The starting design is a nanobody (VHH) that sits with its CDR2 against a loop of the target, a peptidase M15A C-terminal domain-containing protein from a hydrothermal vent metagenome. All structures and binding outcomes here are computed, not measured.

Target: MSLIFFKMDEFVCGCGCGRNEIDPGFVAILDKIRTTYYDRPLVVTSGYRCPEWDKKVGGKGNHPTGSAVDMLVSKGTNMYDFTQACFAMGIPRVIVYRDKPHIHIDTVADKPKGVFVL

Starting design: QVQLVESGGGLVQPGGSLRLSCAASGSISGIYERGWYRQAPGKQRELVAHIFSGGNGLYADSVKGRFTISRDNAKNTVYLQMNSLKPEDTAVYYCNEGEVYLEDDELQPDEKYQSWGQGTQVTVSS

Folding the sequences together gives this model.
Amino acid sequence: MSLIFFKMDEFVCGCGCGRNEIDPGFVAILDKIRTTYYDRPLVVTSGYRCPEWDKKVGGKGNHPTGSAVDMLVSKGTNMYDFTQACFAMGIPRVIVYRDKPHIHIDTVADKPKGVFVL
Amino acid sequence: QVQLVESGGGLVQPGGSLRLSCAASGSISGIYERGWYRQAPGKQRELVAHIFSGGNGLYADSVKGRFTISRDNAKNTVYLQMNSLKPEDTAVYYCNEGEVYLEDDELQPDEKYQSWGQGTQVTVSS
């Protein structure tokens, strides 16, 4: 699998532990979104998180699965276009934050499909 | 009420290196996004590097490959390693804490939620 825009090291845990258990299939979906559906910069603000880091930053266990990512996407037209691209690629979960500049998306198993606002 | 203190600036010859440090104190809970900006005389403050909560760095085109942003979460400190310095890098360097957003494909600080250091002078001169 050849990535065009994303590199695996963009998803390394933010705590400095060096762990990166991001799912390569999930990254391929993100790369396809960027190359085919959303031709604008996508910045990974958080990728894989080790369980300890996830707890420290207030996570709910999504990022440790390797199937979740936070991306820097401005609200309005860009977020509309990005979420449309995500749906085109079958992404089932999107979380939008009222007071944060990033969006969370995931393919974590056994969680409800939807667009959630926090 | 976070306090940010830069250090490590100084005078260096072209081709030289400096490492800037920015220690955070005070109300530092949840501070994981940090950045470095610079302002040369008569110019606007510009982004140099930003580190996101996930540890990724983003860099201005003018410093890519020469500068590296990093952080030590245990010490609440962010660093800017500056290699292959050029006279054009001469400026006051400011660290900050706060989130950034994209506007017209450019990173912008969210002015409402930014804390800034007082700056450290970097002078690159032969």

Numbering is sequential along each chain, not by an antibody scheme. CDR2 hydrogen-bonds to the backbone of target V44 and T45, and framework R71 and N73 to that of target G14. CDR1 meets the helix carrying target W53 and V57, while CDR3 reaches target P41, L72 and P101.

## Design 1

Binder Y32 packs on target W53 and V57, G55 grazes target G14, and N56 contacts target E10 and V44. Is Y32R+G55F+N56Q a downgrade from the starting design?

Prediction: Yes, a large one. No reliable pose emerges, and the three substitutions' effects cannot be separated.

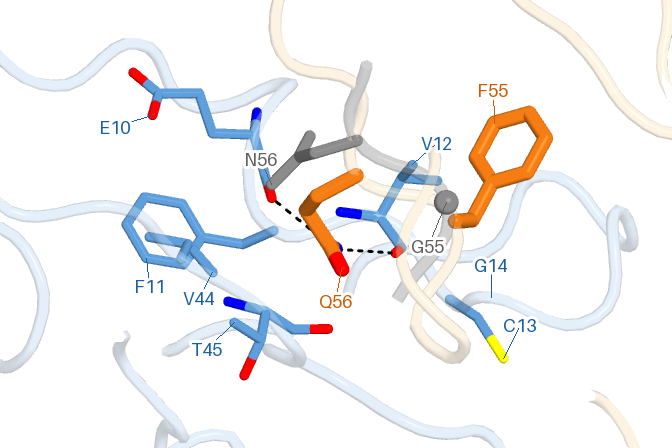
N56Q and G55F near target E10, G14 and V44, with old side chains gray, new ones orange and target residues blue. Throughout, dashed lines are the polar contacts of just the one model drawn; the text goes by what most predictions agree on, which may be fewer bonds.

## Design 2

Binder D110, in CDR3, has no steady target contact. Which binds more strongly, D110Y or the running best?

Prediction: The variant appears stronger and is carried forward. Y110 packs on target D99, K100 and P101. Its ring probably covers surface that aspartate cannot, while removing a negative charge near target D99.

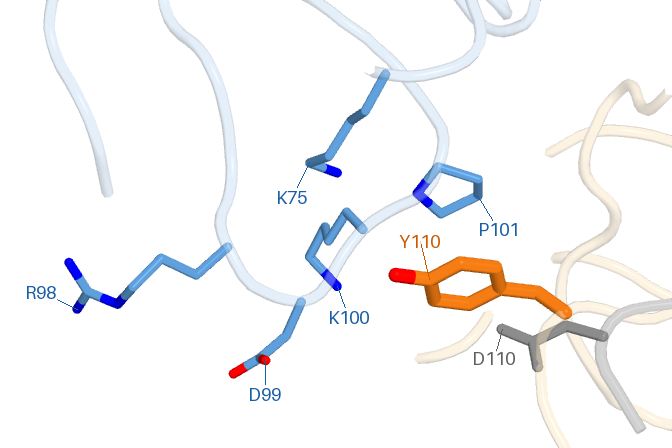
D110Y beside target D99, K100 and P101.

## Design 3

Binder N56 hydrogen-bonds to the backbone of target E10 and V44, and L58 rests on target V43. Binder E99 forms a salt bridge with target K100 and touches P101. Does N56V+L58G+E99P reduce affinity?

Prediction: Yes, affinity seems to fall sharply, and the pose is uncertain. Valine lacks side-chain hydrogen bonds, glycine offers little packing, and proline may distort CDR3; any could contribute.

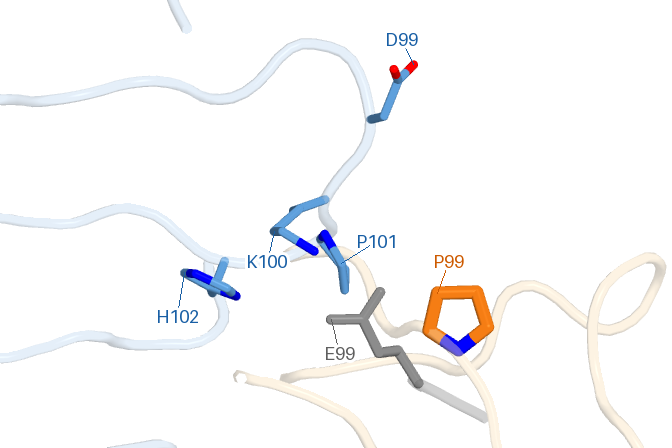
E99P overlaid on the earlier pose, near target K100 and P101.

## Design 4

In CDR3, E99 pairs with target K100, V100 brushes target L72 and P101, and E106 has no steady partner. Should E99Y+V100I+E106R be considered a downgrade?

Prediction: No, a large upgrade, and the new running best. Y99 packs on target K100 and P101, while I100 and R106 add no contacts. Binder L58 and L102 lose their packing on target V43 and L72, respectively. A ring against lysine and proline may be worth more than the salt bridge, though no substitution is isolated.

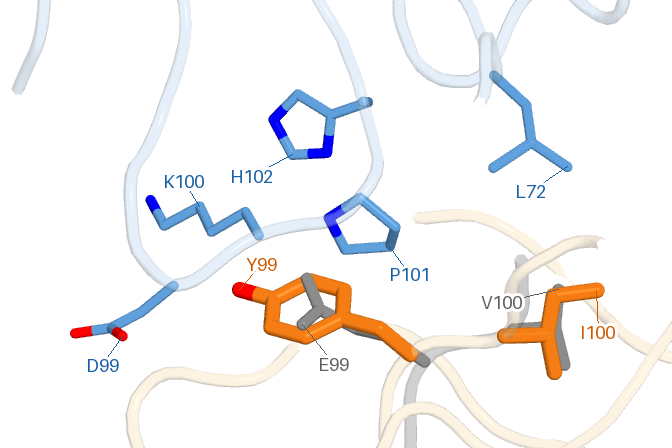
E99Y and V100I near target L72, K100 and P101.

## Design 5

Binder Y32 now packs on target W53, K56 and V57 and hydrogen-bonds to K56's backbone. Binder F52 covers target V43, T45 and L72. How does Y32F+F52I rank against the running best?

Prediction: The running best binds far more strongly, and the variant has no dependable pose. Losing Y32's hydroxyl, F52's flat ring or both may be responsible.

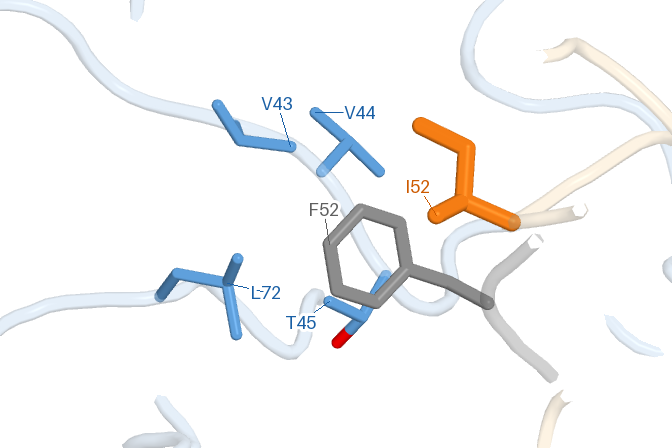
F52I near target V43, T45 and L72.

## Design 6

Binder Y32 lies on the target's W53 helix, F52 on target V43, T45 and L72, and L102 just reaches target S74. Does Y32F+F52H+L102Y lower affinity?

Prediction: Yes, it seems to drop steeply, again without a clear pose. Histidine may be too polar for this largely hydrophobic patch, but Y32F is also shared with the previous design.

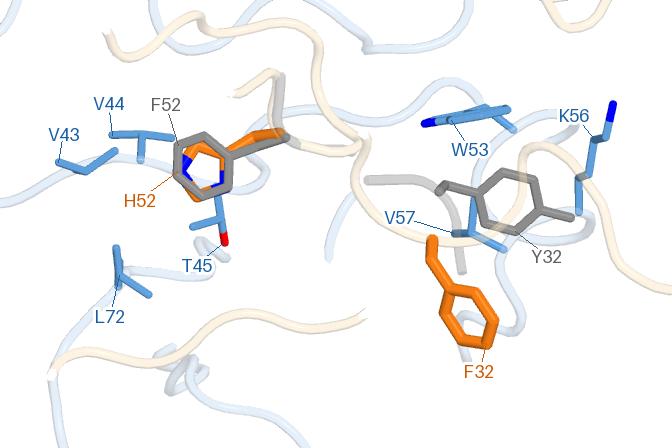
Y32F and F52H overlaid on the earlier pose, near target V43, T45, W53 and V57.

## Design 7

Binder Y32 contacts target W53, K56 and V57, and Y99 contacts target K100 and P101. Is Y32R+Y99F a step down?

Prediction: Yes, a large one. F99 keeps tyrosine's partners, whereas R32 retains only V57. Weaker contact with the helix is the likelier cause.

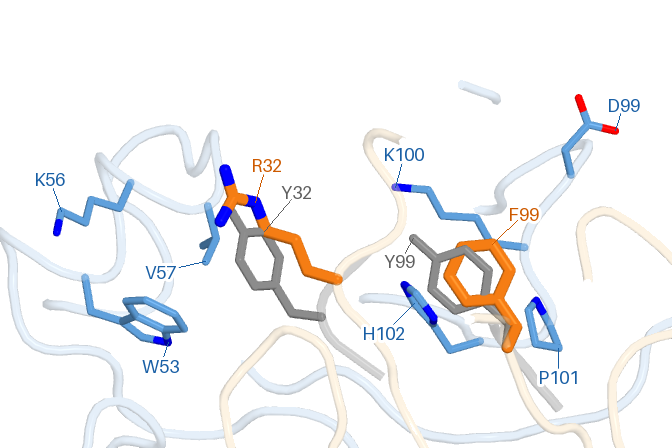
Y32R and Y99F near target W53, V57, K100 and P101.

## Design 8

Binder F52 spans target V43, T45 and L72, while L102 skims target S74. Which binds more strongly, F52Y+L102F or the running best?

Prediction: The running best, by a wide margin. Y52 keeps V43 and T45 but loses L72, which F102 now touches. The added hydroxyl may fit poorly, or the two rings may compete for space.

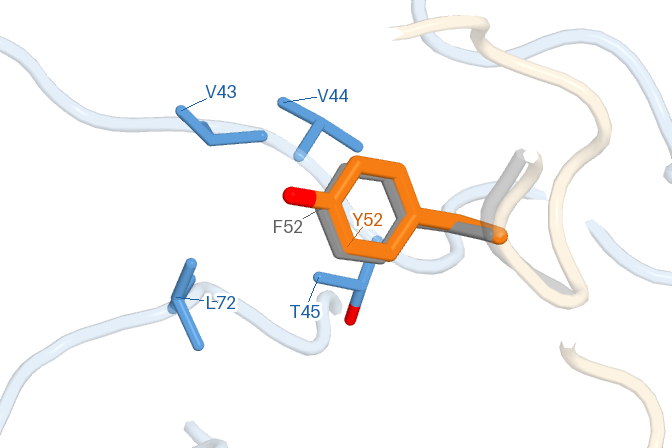
F52Y beside target V43, T45 and L72.

## Design 9

Binder S53 hydrogen-bonds to the backbone of target T45, and L107 lightly touches target L72. Does S53I+L107W weaken binding?

Prediction: No, affinity seems steady, and the running best stays. I53 packs on target S46, W53 and V57, W107 on target L72, and binder N73 on target W53. The new packing may offset the lost hydrogen bond.

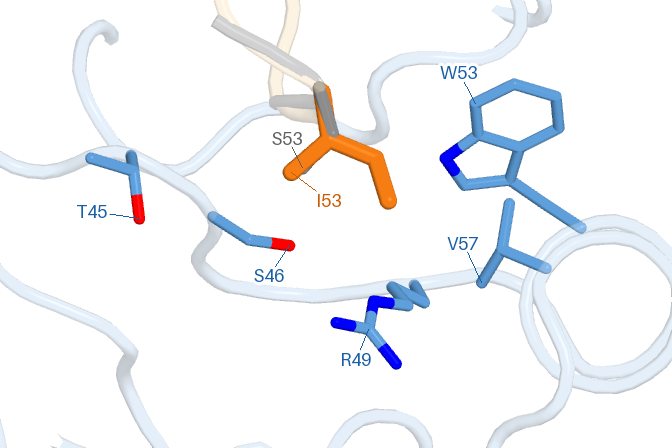
S53I near target T45, S46, W53 and V57.

## Design 10

Binder Y32 rests on the target's W53 helix, while S53 and G54 hydrogen-bond to target T45's backbone. Would Y32K+S53A+G54S be a downgrade?

Prediction: Yes, a severe one. K32 has no steady contact, A53 only grazes the helix, and S54 contacts target T45, S46 and W53. The pose shifts, separating binder F52 from target V43 and binder N56 from target E10. Losing the tyrosine or crowding the glycine site could explain this.

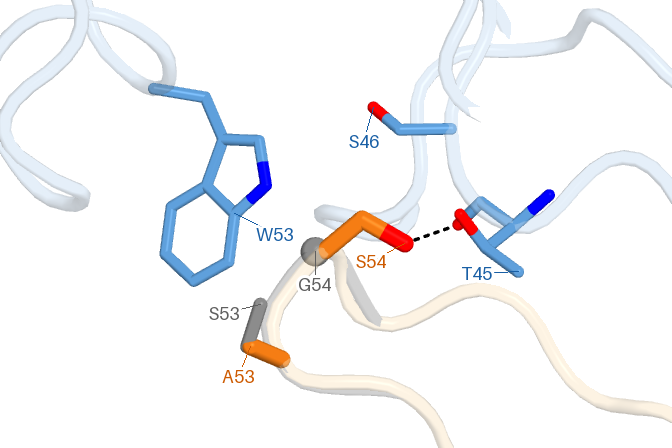
G54S and S53A near target T45, S46 and W53, with the old binder overlaid on the new pose.

## Design 11

Binder S53 bonds to target T45's backbone, and Y110 lies on target D99, K100 and P101. Where does S53N+Y110K rank against the running best?

Prediction: They look equivalent, so neither substitution is kept. N53 packs on target S46 and hydrogen-bonds to target W53, which binder N73 also touches. K110 has no steady contact, and binder K112 loses its salt bridge to target D99. Gains at the helix may balance these losses.

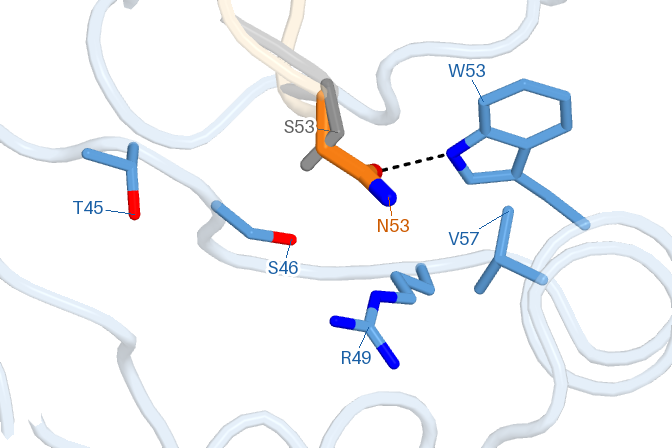
S53N near target T45, S46 and W53.

## Design 12

Binder S53 and G54 hold target T45's backbone, and Y99 packs on target K100 and P101. Does S53M+G54L+Y99H reduce affinity?

Prediction: Yes, it seems to decrease greatly. In a shifted pose, M53 grazes target K100, L54 meets target W53 and V57, and H99 keeps only P101. Binder Y32 loses its packing on the helix. Both designs replacing G54 shift, suggesting little room for a side chain there.

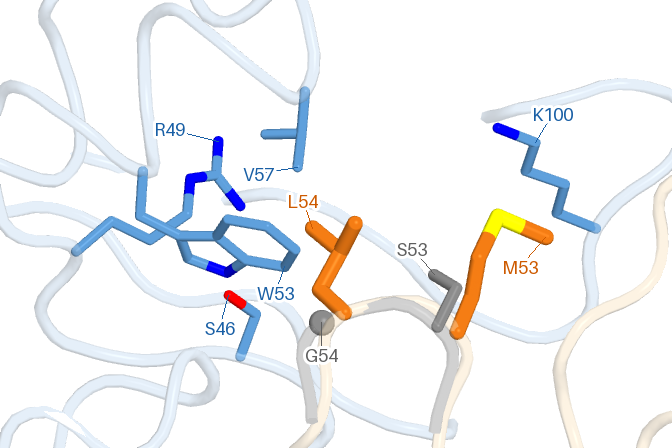
G54L and S53M near target W53, V57 and K100, with the old binder overlaid on the new pose.

## Design 13

Binder E33, in CDR1, makes only glancing contact with target H102. Is E33T a downgrade?

Prediction: Yes, a large one, with no trustworthy pose. This single substitution shows that the position matters, but its slight contact does not explain why.

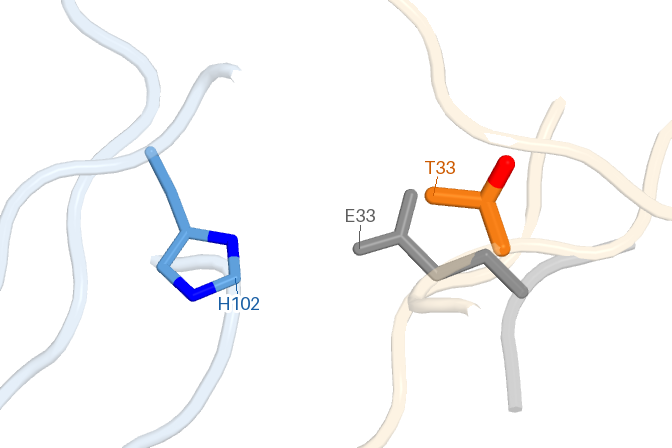
E33T overlaid on the earlier pose, near target H102.

## Design 14

Binder Y99 packs on target K100 and P101, I100 brushes target L72 and P101, and Y113 rests on target D99. Which binds more strongly, Y99E+I100V+Y113N or the running best?

Prediction: The running best is plainly stronger. E99 restores the salt bridge to K100, V100 remains peripheral, and N113 loses steady contact. Aromatic packing seems to suit this loop, though the two tyrosines' contributions cannot be separated.

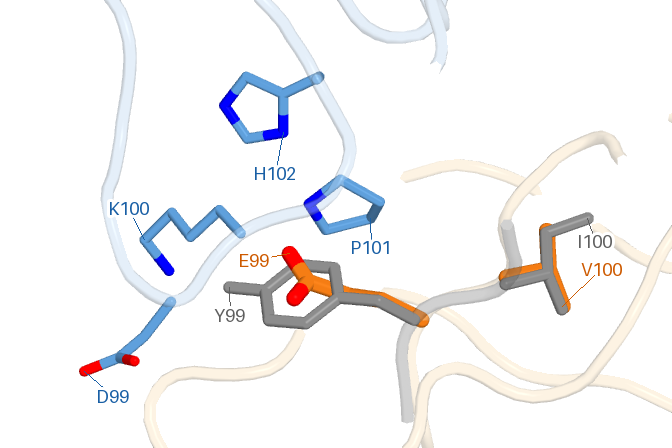
Y99E and I100V near target D99, K100 and P101.

## Design 15

Binder Y101 packs on target P101, and L107 barely reaches target L72. Does Y101E+L107F lower affinity?

Prediction: No, affinity seems to increase, and both substitutions are kept. E101 only grazes target L72 and P101, while F107 packs on target V43 and L72. Fuller coverage of this hydrophobic patch may explain the gain, although F107 is never tested alone.

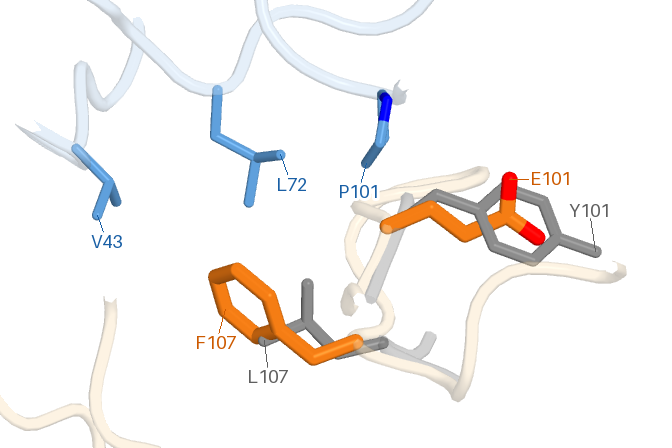
L107F and Y101E near target V43, L72 and P101.

## What this target wants

The overall best carries E99Y+V100I+Y101E+E106R+L107F+D110Y, all in CDR3. It has a confidently modelled interface and is predicted to bind far better than the start.

Final design: QVQLVESGGGLVQPGGSLRLSCAASGSISGIYERGWYRQAPGKQRELVAHIFSGGNGLYADSVKGRFTISRDNAKNTVYLQMNSLKPEDTAVYYCNEGYIELEDDRFQPYEKYQSWGQGTQVTVSS

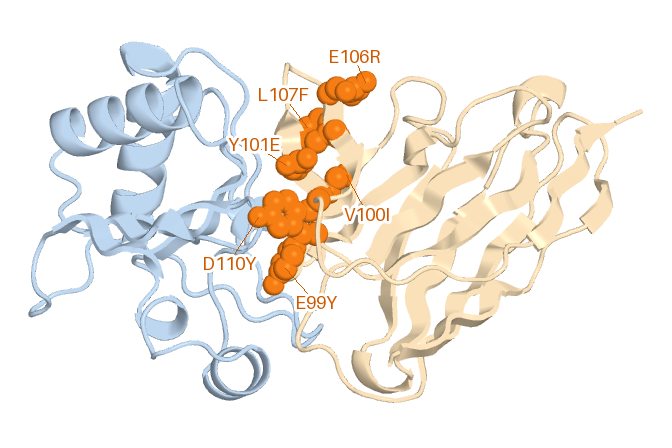
The final complex, with the target pale blue, the binder pale orange and changed side chains as orange spheres.

The predictions favor aromatic side chains on three target surfaces: binder Y32 on the W53 helix, F52 and F107 on the V43 and L72 patch, and Y99, Y110 and Y113 on the loop from D99 to P101. Binder G54, N56, R71 and N73 supply hydrogen bonds to the target's backbone, and K112 pairs with target D99. Binder position 53 appears flexible, accepting isoleucine or asparagine alongside other changes.

The predictions argue against replacing binder E33 with threonine, adding a side chain at G54, or altering Y32, F52 or N56, even conservatively. Only the E33 warning rests on a single substitution; the others come from combinations.